The starting design was a 69-residue minibinder, a phenylalanine-rich loop followed by three helices, set against an archaeal kanamycin nucleotidyltransferase C-terminal domain-containing protein.

Target sequence: MAEKLEKAVAENDRADFTEELRWAAETVTESLAAVRNAHLKRDQRDLRTRAFYMAWDTARVVFLYNRRYVLTTSWFWKQLFECRDQPRGFRKLVDVVAGFEKSTDSELLDAAEELWRETILMVERRGISLESKDISV

Starting binder sequence: SFFFFFDSELIRRTAEEGSEVLRRSGGLSERTVLEKLAAIFEKALASAEGAERTMLGLVAKAHLDELRQ

Folding the sequences together gives this model.
Amino acid sequence: MAEKLEKAVAENDRADFTEELRWAAETVTESLAAVRNAHLKRDQRDLRTRAFYMAWDTARVVFLYNRRYVLTTSWFWKQLFECRDQPRGFRKLVDVVAGFEKSTDSELLDAAEELWRETILMVERRGISLESKDISV
Amino acid sequence: SFFFFFDSELIRRTAEEGSEVLRRSGGLSERTVLEKLAAIFEKALASAEGAERTMLGLVAKAHLDELRQ
């Protein structure tokens, strides 16, 4: 019977993901630091690479926040933007940071900073304290 | 695997086994597919604790959502 499977899923809906979500959010902060450093060095390839990885790290936060596991990368962005709970302005910010929309290096950095800020705010609204949310370059 | 930092070998294998069940489900009833998924996850959950057990619940939910789409 599938009763045991549905019970396990129902019990998991109440599970506490606080530590996983905290770790994921702190990873976004570290990725922003790498974006900032690449921008300061004027290394455009590194900047664009680090920004894409930051967008990916942000997506991980959003999927965990929404309690969603993505089975195949073919559906990654579609399922990401279908999530109920998202940072403010998420789609537009991710389009710039991930490189789906054309931007200057400065516009990219501004979008990355805002994406980080809105992601942190979303996580903090769940009552999760983040110890390293403000890393100076 | 999608979540390289949160995926254990157990989680990754279980997700792949469940996906294989769904891929091979042509001609099977929903009840039969659910029973196959339940066997996979019951075995995996028996070996899992803490965060790993929690992640297996999310994987199971993902397979159920795909089955019922």

All structures, and all verdicts on whether a mutation strengthened, weakened or maintained binding, were computed rather than measured.

The binder's helix 3 ran across the site, placing T54 and L58 against target F17, and M55, V59 and A62 around target Y69. Binder H63 met target L71, while binder K61 and R68 formed salt bridges to target D13 and E6. Helix 2 covered target A2 and L5 with L34, A38 and F41. In the binder's opening loop, F3 and F5 lay along target R60.

## Variant 1: G57L

G57L produced a large predicted gain. The glycine in helix 3 had only grazed target V9 and N12, whereas leucine settled against both and reached A8. It probably filled a hollow beside the target helix, and leucine also favors a helical backbone more than glycine does. Among other shifts, binder R31 gained a salt bridge to target E3, and binder K61 lost its bridge to target D13. This variant became the template.

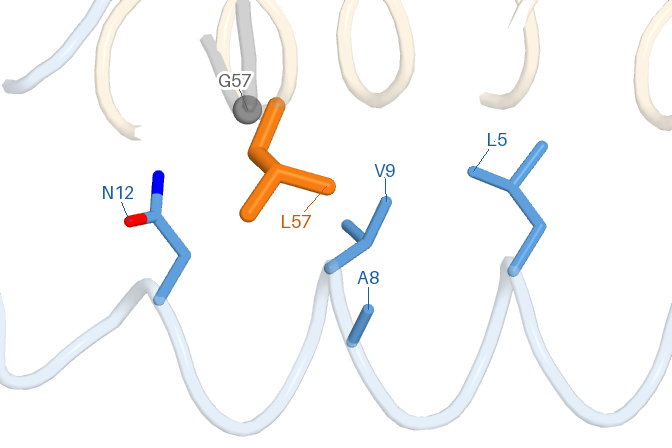
G57L beside target L5, A8, V9 and N12, with the old side chain gray, the new one orange and target residues blue. Throughout, dashed lines are the polar contacts of just the one model drawn; the text counts only contacts that most of the models share.

## Variant 2: H63Q

H63Q was far inferior to the template by the score. Histidine had rested against target L71, but glutamine found no lasting partner, and binder F5 lost touch with target W23 and A24. The flat ring may have covered the leucine better than a flexible amide could.

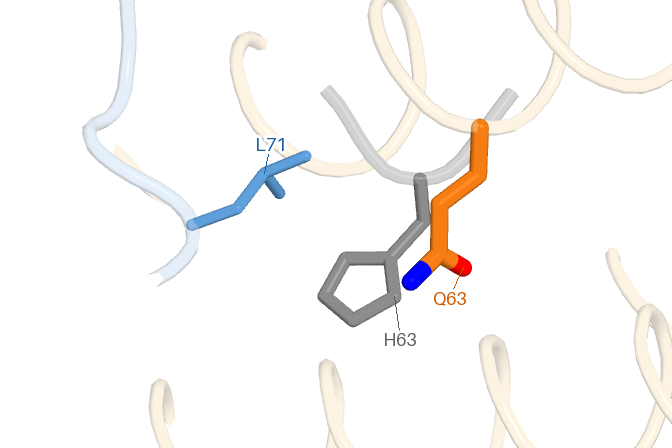
H63Q beside target L71.

## Variant 3: A60E

A60E brought a large predicted loss. The helix 3 alanine had sat against target L5. The variant could not be placed reliably on the target, so its contacts were unknown, but a larger, charged side chain would plausibly fit badly against that leucine.

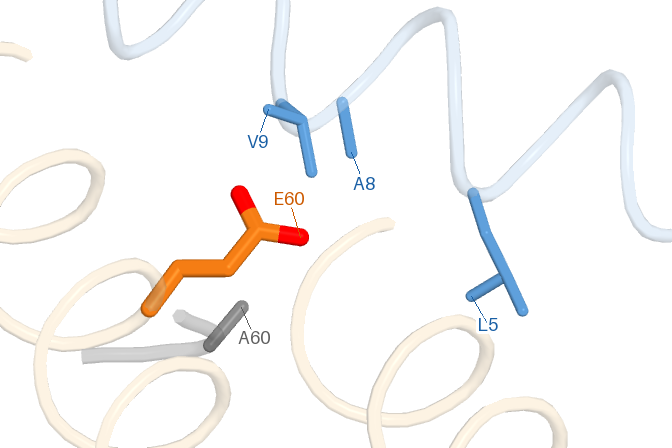
A60E with target L5, A8 and V9.

## Variant 4: L58Y

The result of L58Y was a predicted loss. Tyrosine kept the leucine's contacts with target F17 and R67, reached A15, and added hydrogen bonds to R67 and the backbone of N12 and D13. Binder F6, meanwhile, left target E20. The richer contacts did not explain the loss, though new hydrogen bonds may fail to repay the cost of stripping water from polar groups.

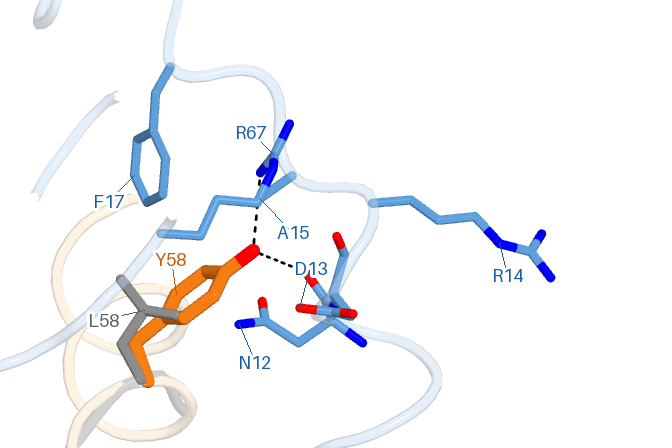
L58Y among target N12, D13, R14, A15, F17 and R67.

## Variant 5: A51K

A51K proved superior by the score. Alanine had scarcely reached target E20 from helix 3, and the longer, positive lysine formed a salt bridge with it, the likely source of the gain. The template now carried G57L+A51K.

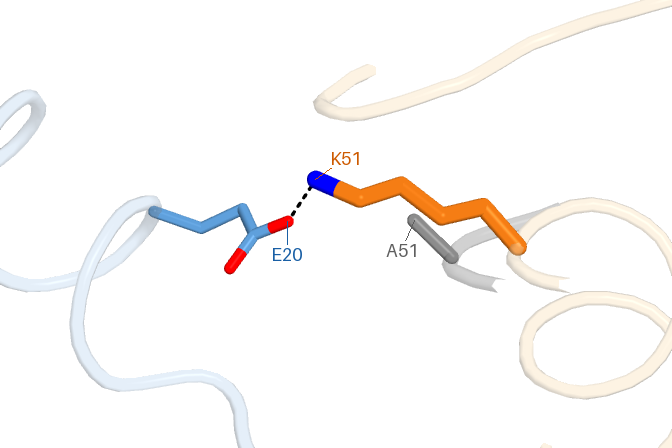
A51K beside target E20.

## Variant 6: F6P+E66R

F6P+E66R gave a predicted loss. Neither phenylalanine nor proline at binder position 6 held a steady contact with the target. In helix 3, arginine kept the glutamate's contact with target W75 and added L71. Proline may have restricted the loop, but the two effects could not be separated.

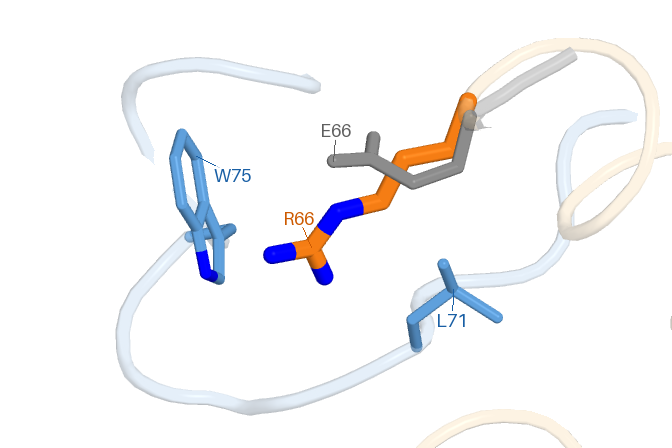
E66R beside target L71 and W75.

## Variant 7: V59A+E66R

By the score, V59A+E66R was inferior to the template. Alanine still touched target Y69, as valine had, while binder position 66 traded target W75 for L71. A smaller side chain may have covered the tyrosine less well, although either mutation could have been responsible.

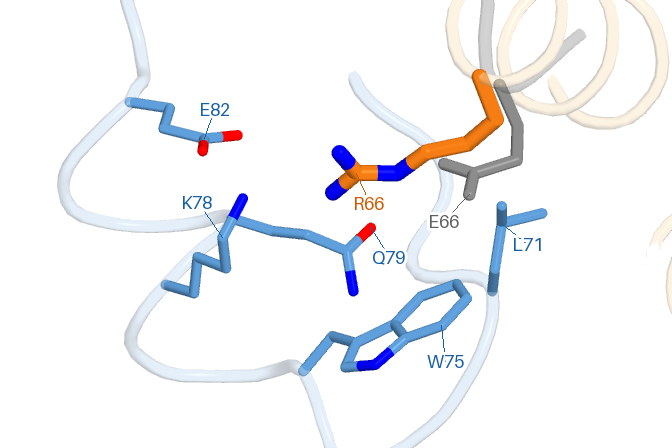
E66R with target L71, W75, K78, Q79 and E82.

## Variant 8: F6P+V59A

F6P+V59A led to a predicted loss. Binder position 6 still had no stable partner, and position 59 stayed against target Y69, so the contacts offered no explanation. Every pairing of F6P, V59A and E66R had now fallen short, and no single one of them could account for all those losses.

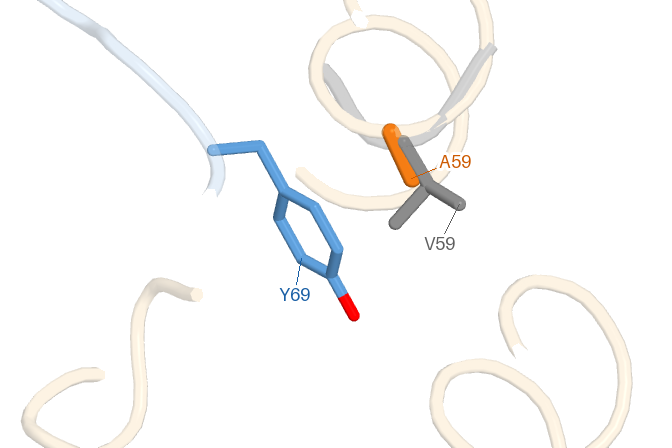
V59A beside target Y69.

## Variant 9: K51E+L57F

With K51E+L57F came a large predicted loss. Glutamate replaced the salt bridge to target E20 with a close approach of like charges. Phenylalanine touched target A8, V9 and N12 just as leucine had, while binder L34 came away from target A2. Charge repulsion, crowding by the larger ring, or both could have done the damage.

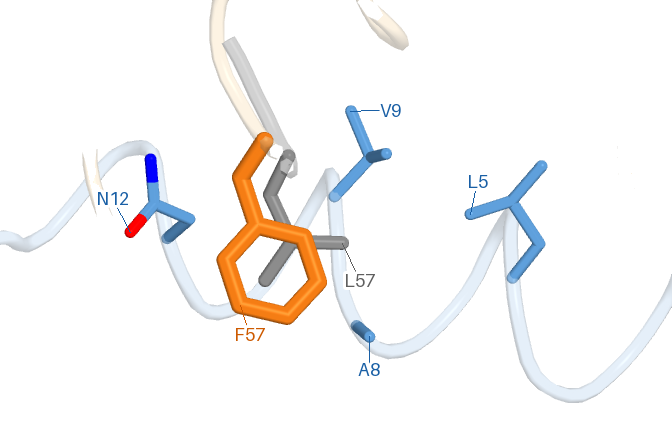
L57F against target L5, A8, V9 and N12.

## Variant 10: M55P

M55P was far inferior by the score. Proline preserved the contact with target Y69, but binder K51 lost its salt bridge to target E20. Proline lacks the backbone amide hydrogen that helices use for hydrogen bonding, so it probably distorted this stretch of helix 3.

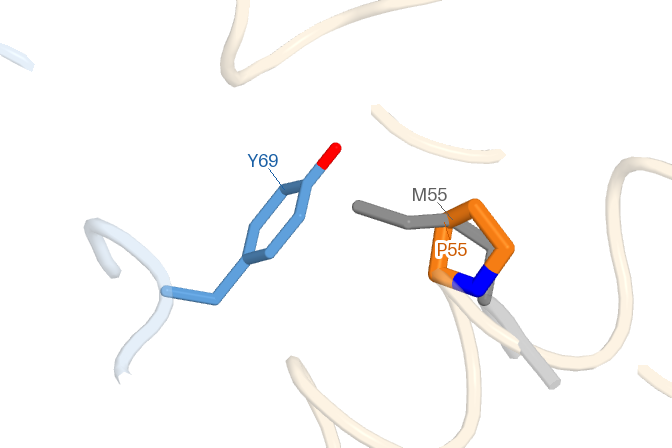
M55P beside target Y69.

## Variant 11: T54K+E66R

T54K+E66R yielded a predicted gain. Lysine kept the threonine's backbone hydrogen bond to target N12 and its contact with F17. It also reached target A15, hydrogen-bonded to the backbone of D16, and took over the E20 salt bridge from binder K51. Binder K61 regained its bridge to target D13.

At binder position 66, arginine gave up the contact with target W75 and only brushed L71. The contacts therefore pointed toward T54K, but it was never tested alone. Both mutations entered the template.

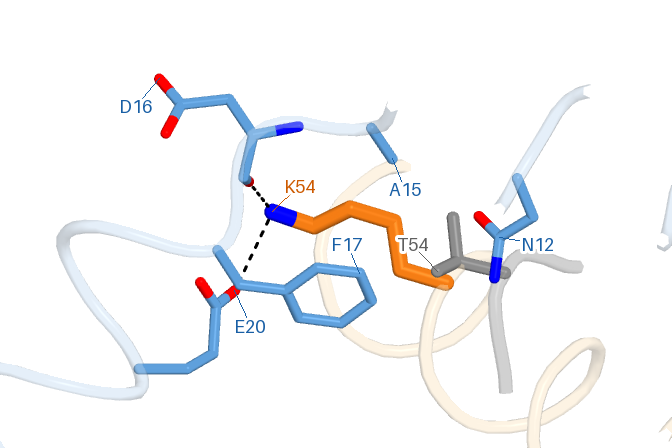
T54K among target N12, A15, D16, F17 and E20.

## Variant 12: R31Q+V59A

R31Q+V59A left predicted binding about level, and the template was kept. Glutamine in helix 2 dropped the salt bridge to target E3, while alanine remained against target Y69. Binder E35 also moved away from the like charge of target E3, perhaps offsetting the lost bridge. V59A thus did not always accompany a loss.

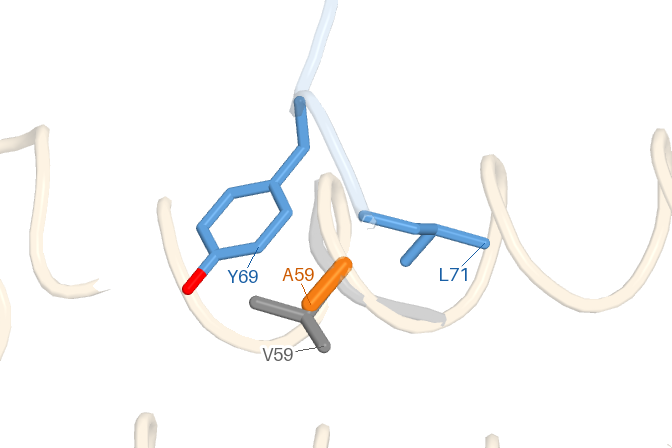
V59A with target Y69 and L71.

## Variant 13: F2H

F2H was comparable to the template by the score. The loop phenylalanine had nestled among target W56, V70, T73 and F76, and histidine exchanged those contacts for a backbone hydrogen bond to target Y69. Binder F4 picked up target V70, suggesting that the loop could rearrange to compensate.

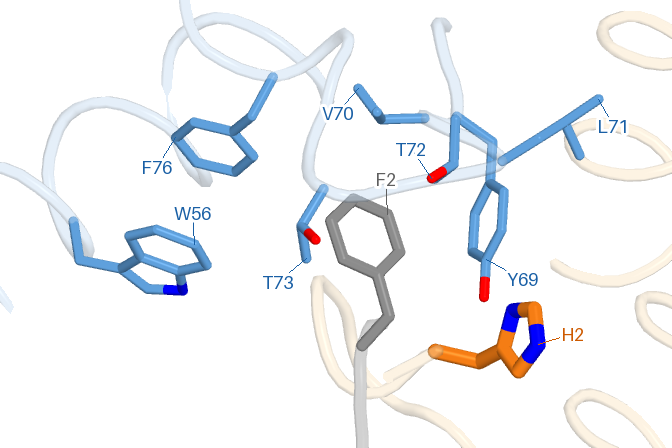
F2H near target W56, Y69, V70, T73 and F76.

## Variant 14: F4L

F4L made no appreciable predicted difference. Phenylalanine had lain along target R60, whereas leucine leaned on target Y69. An aromatic ring seemed dispensable at this loop position.

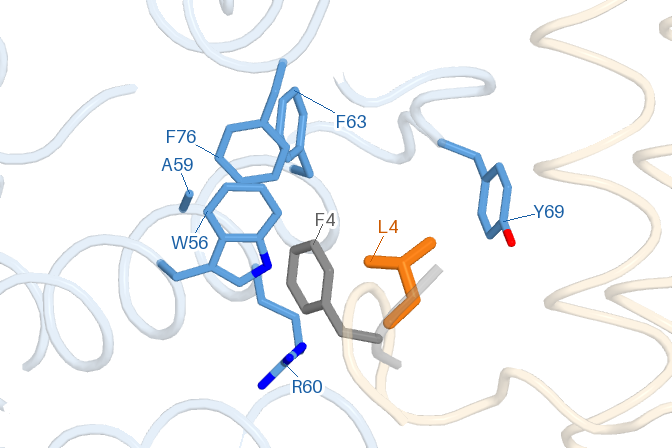
F4L near target W56, R60, F63 and Y69.

## Variant 15: F2W

Predicted binding was essentially unchanged by F2W. Tryptophan only skimmed target W56 and left the rest of the phenylalanine's patch, which suggested that those contacts had contributed little.

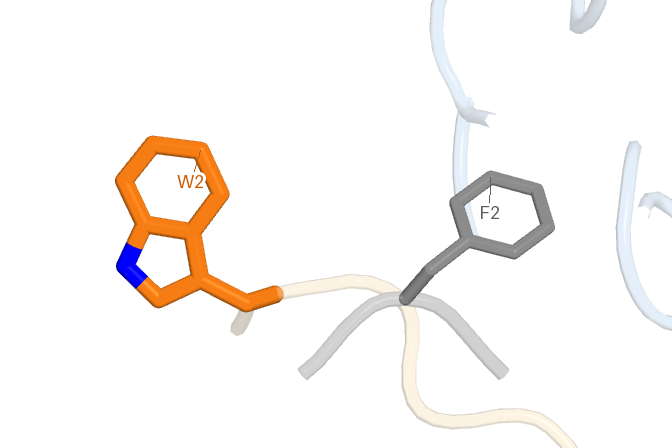
F2W, with the old binder laid onto the new pose and no target residue near enough to draw.

## Variant 16: F2R

F2R roughly matched the template by the score. Arginine left the largely hydrophobic patch for a hydrogen bond to target S31 and a salt bridge to target D57. Binder F3 met target Y53, and binder F4 left target R60. The loop appeared to have several arrangements of similar worth, and none of its mutations was carried forward.

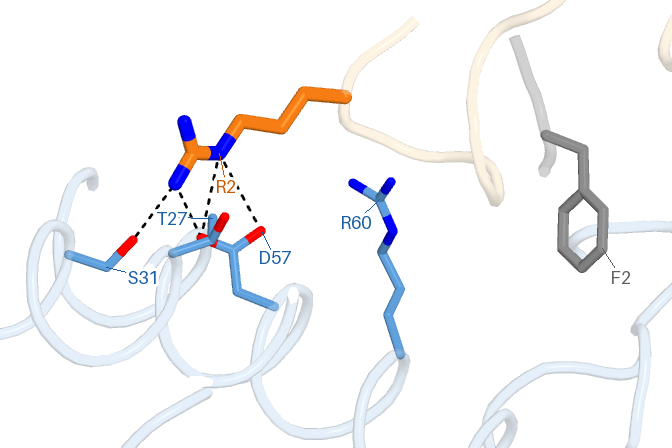
F2R near target T27, S31, D57 and R60, with the old binder laid onto the new pose.

## The final design

The best design carried A51K+T54K+G57L+E66R. It showed a large predicted gain over the start, and its interface was modelled with confidence.

Final binder sequence: SFFFFFDSELIRRTAEEGSEVLRRSGGLSERTVLEKLAAIFEKALASAEGKERKMLLLVAKAHLDRLRQ

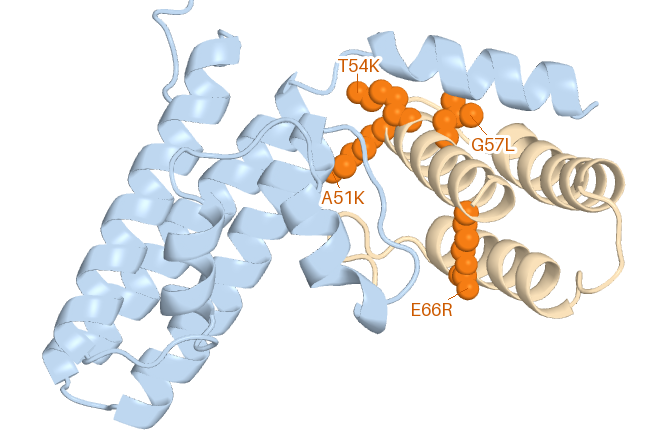
The final complex, with the target pale blue, the binder pale orange and side chains that differ from the start as orange spheres.

The predictions favored an interface carried by an unbroken helix 3. Its clearest preferences were leucine at binder position 57 against target A8, V9 and N12, a small alanine at 60 against target L5, leucine at 58 against target F17 and R67, and histidine at 63 against target L71. Positive charge near target E20 was also favored, supplied by lysine at binder position 51 and later at 54. Binder loop positions 2 and 4 tolerated every replacement tried, and the value of arginine at 66 remained unresolved.

The predictions argued against proline at binder position 55, tyrosine at 58, glutamate at 60 and glutamine at 63. They also disfavored K51E+L57F, which put an acid beside target E20 and a bulky ring where leucine had fitted.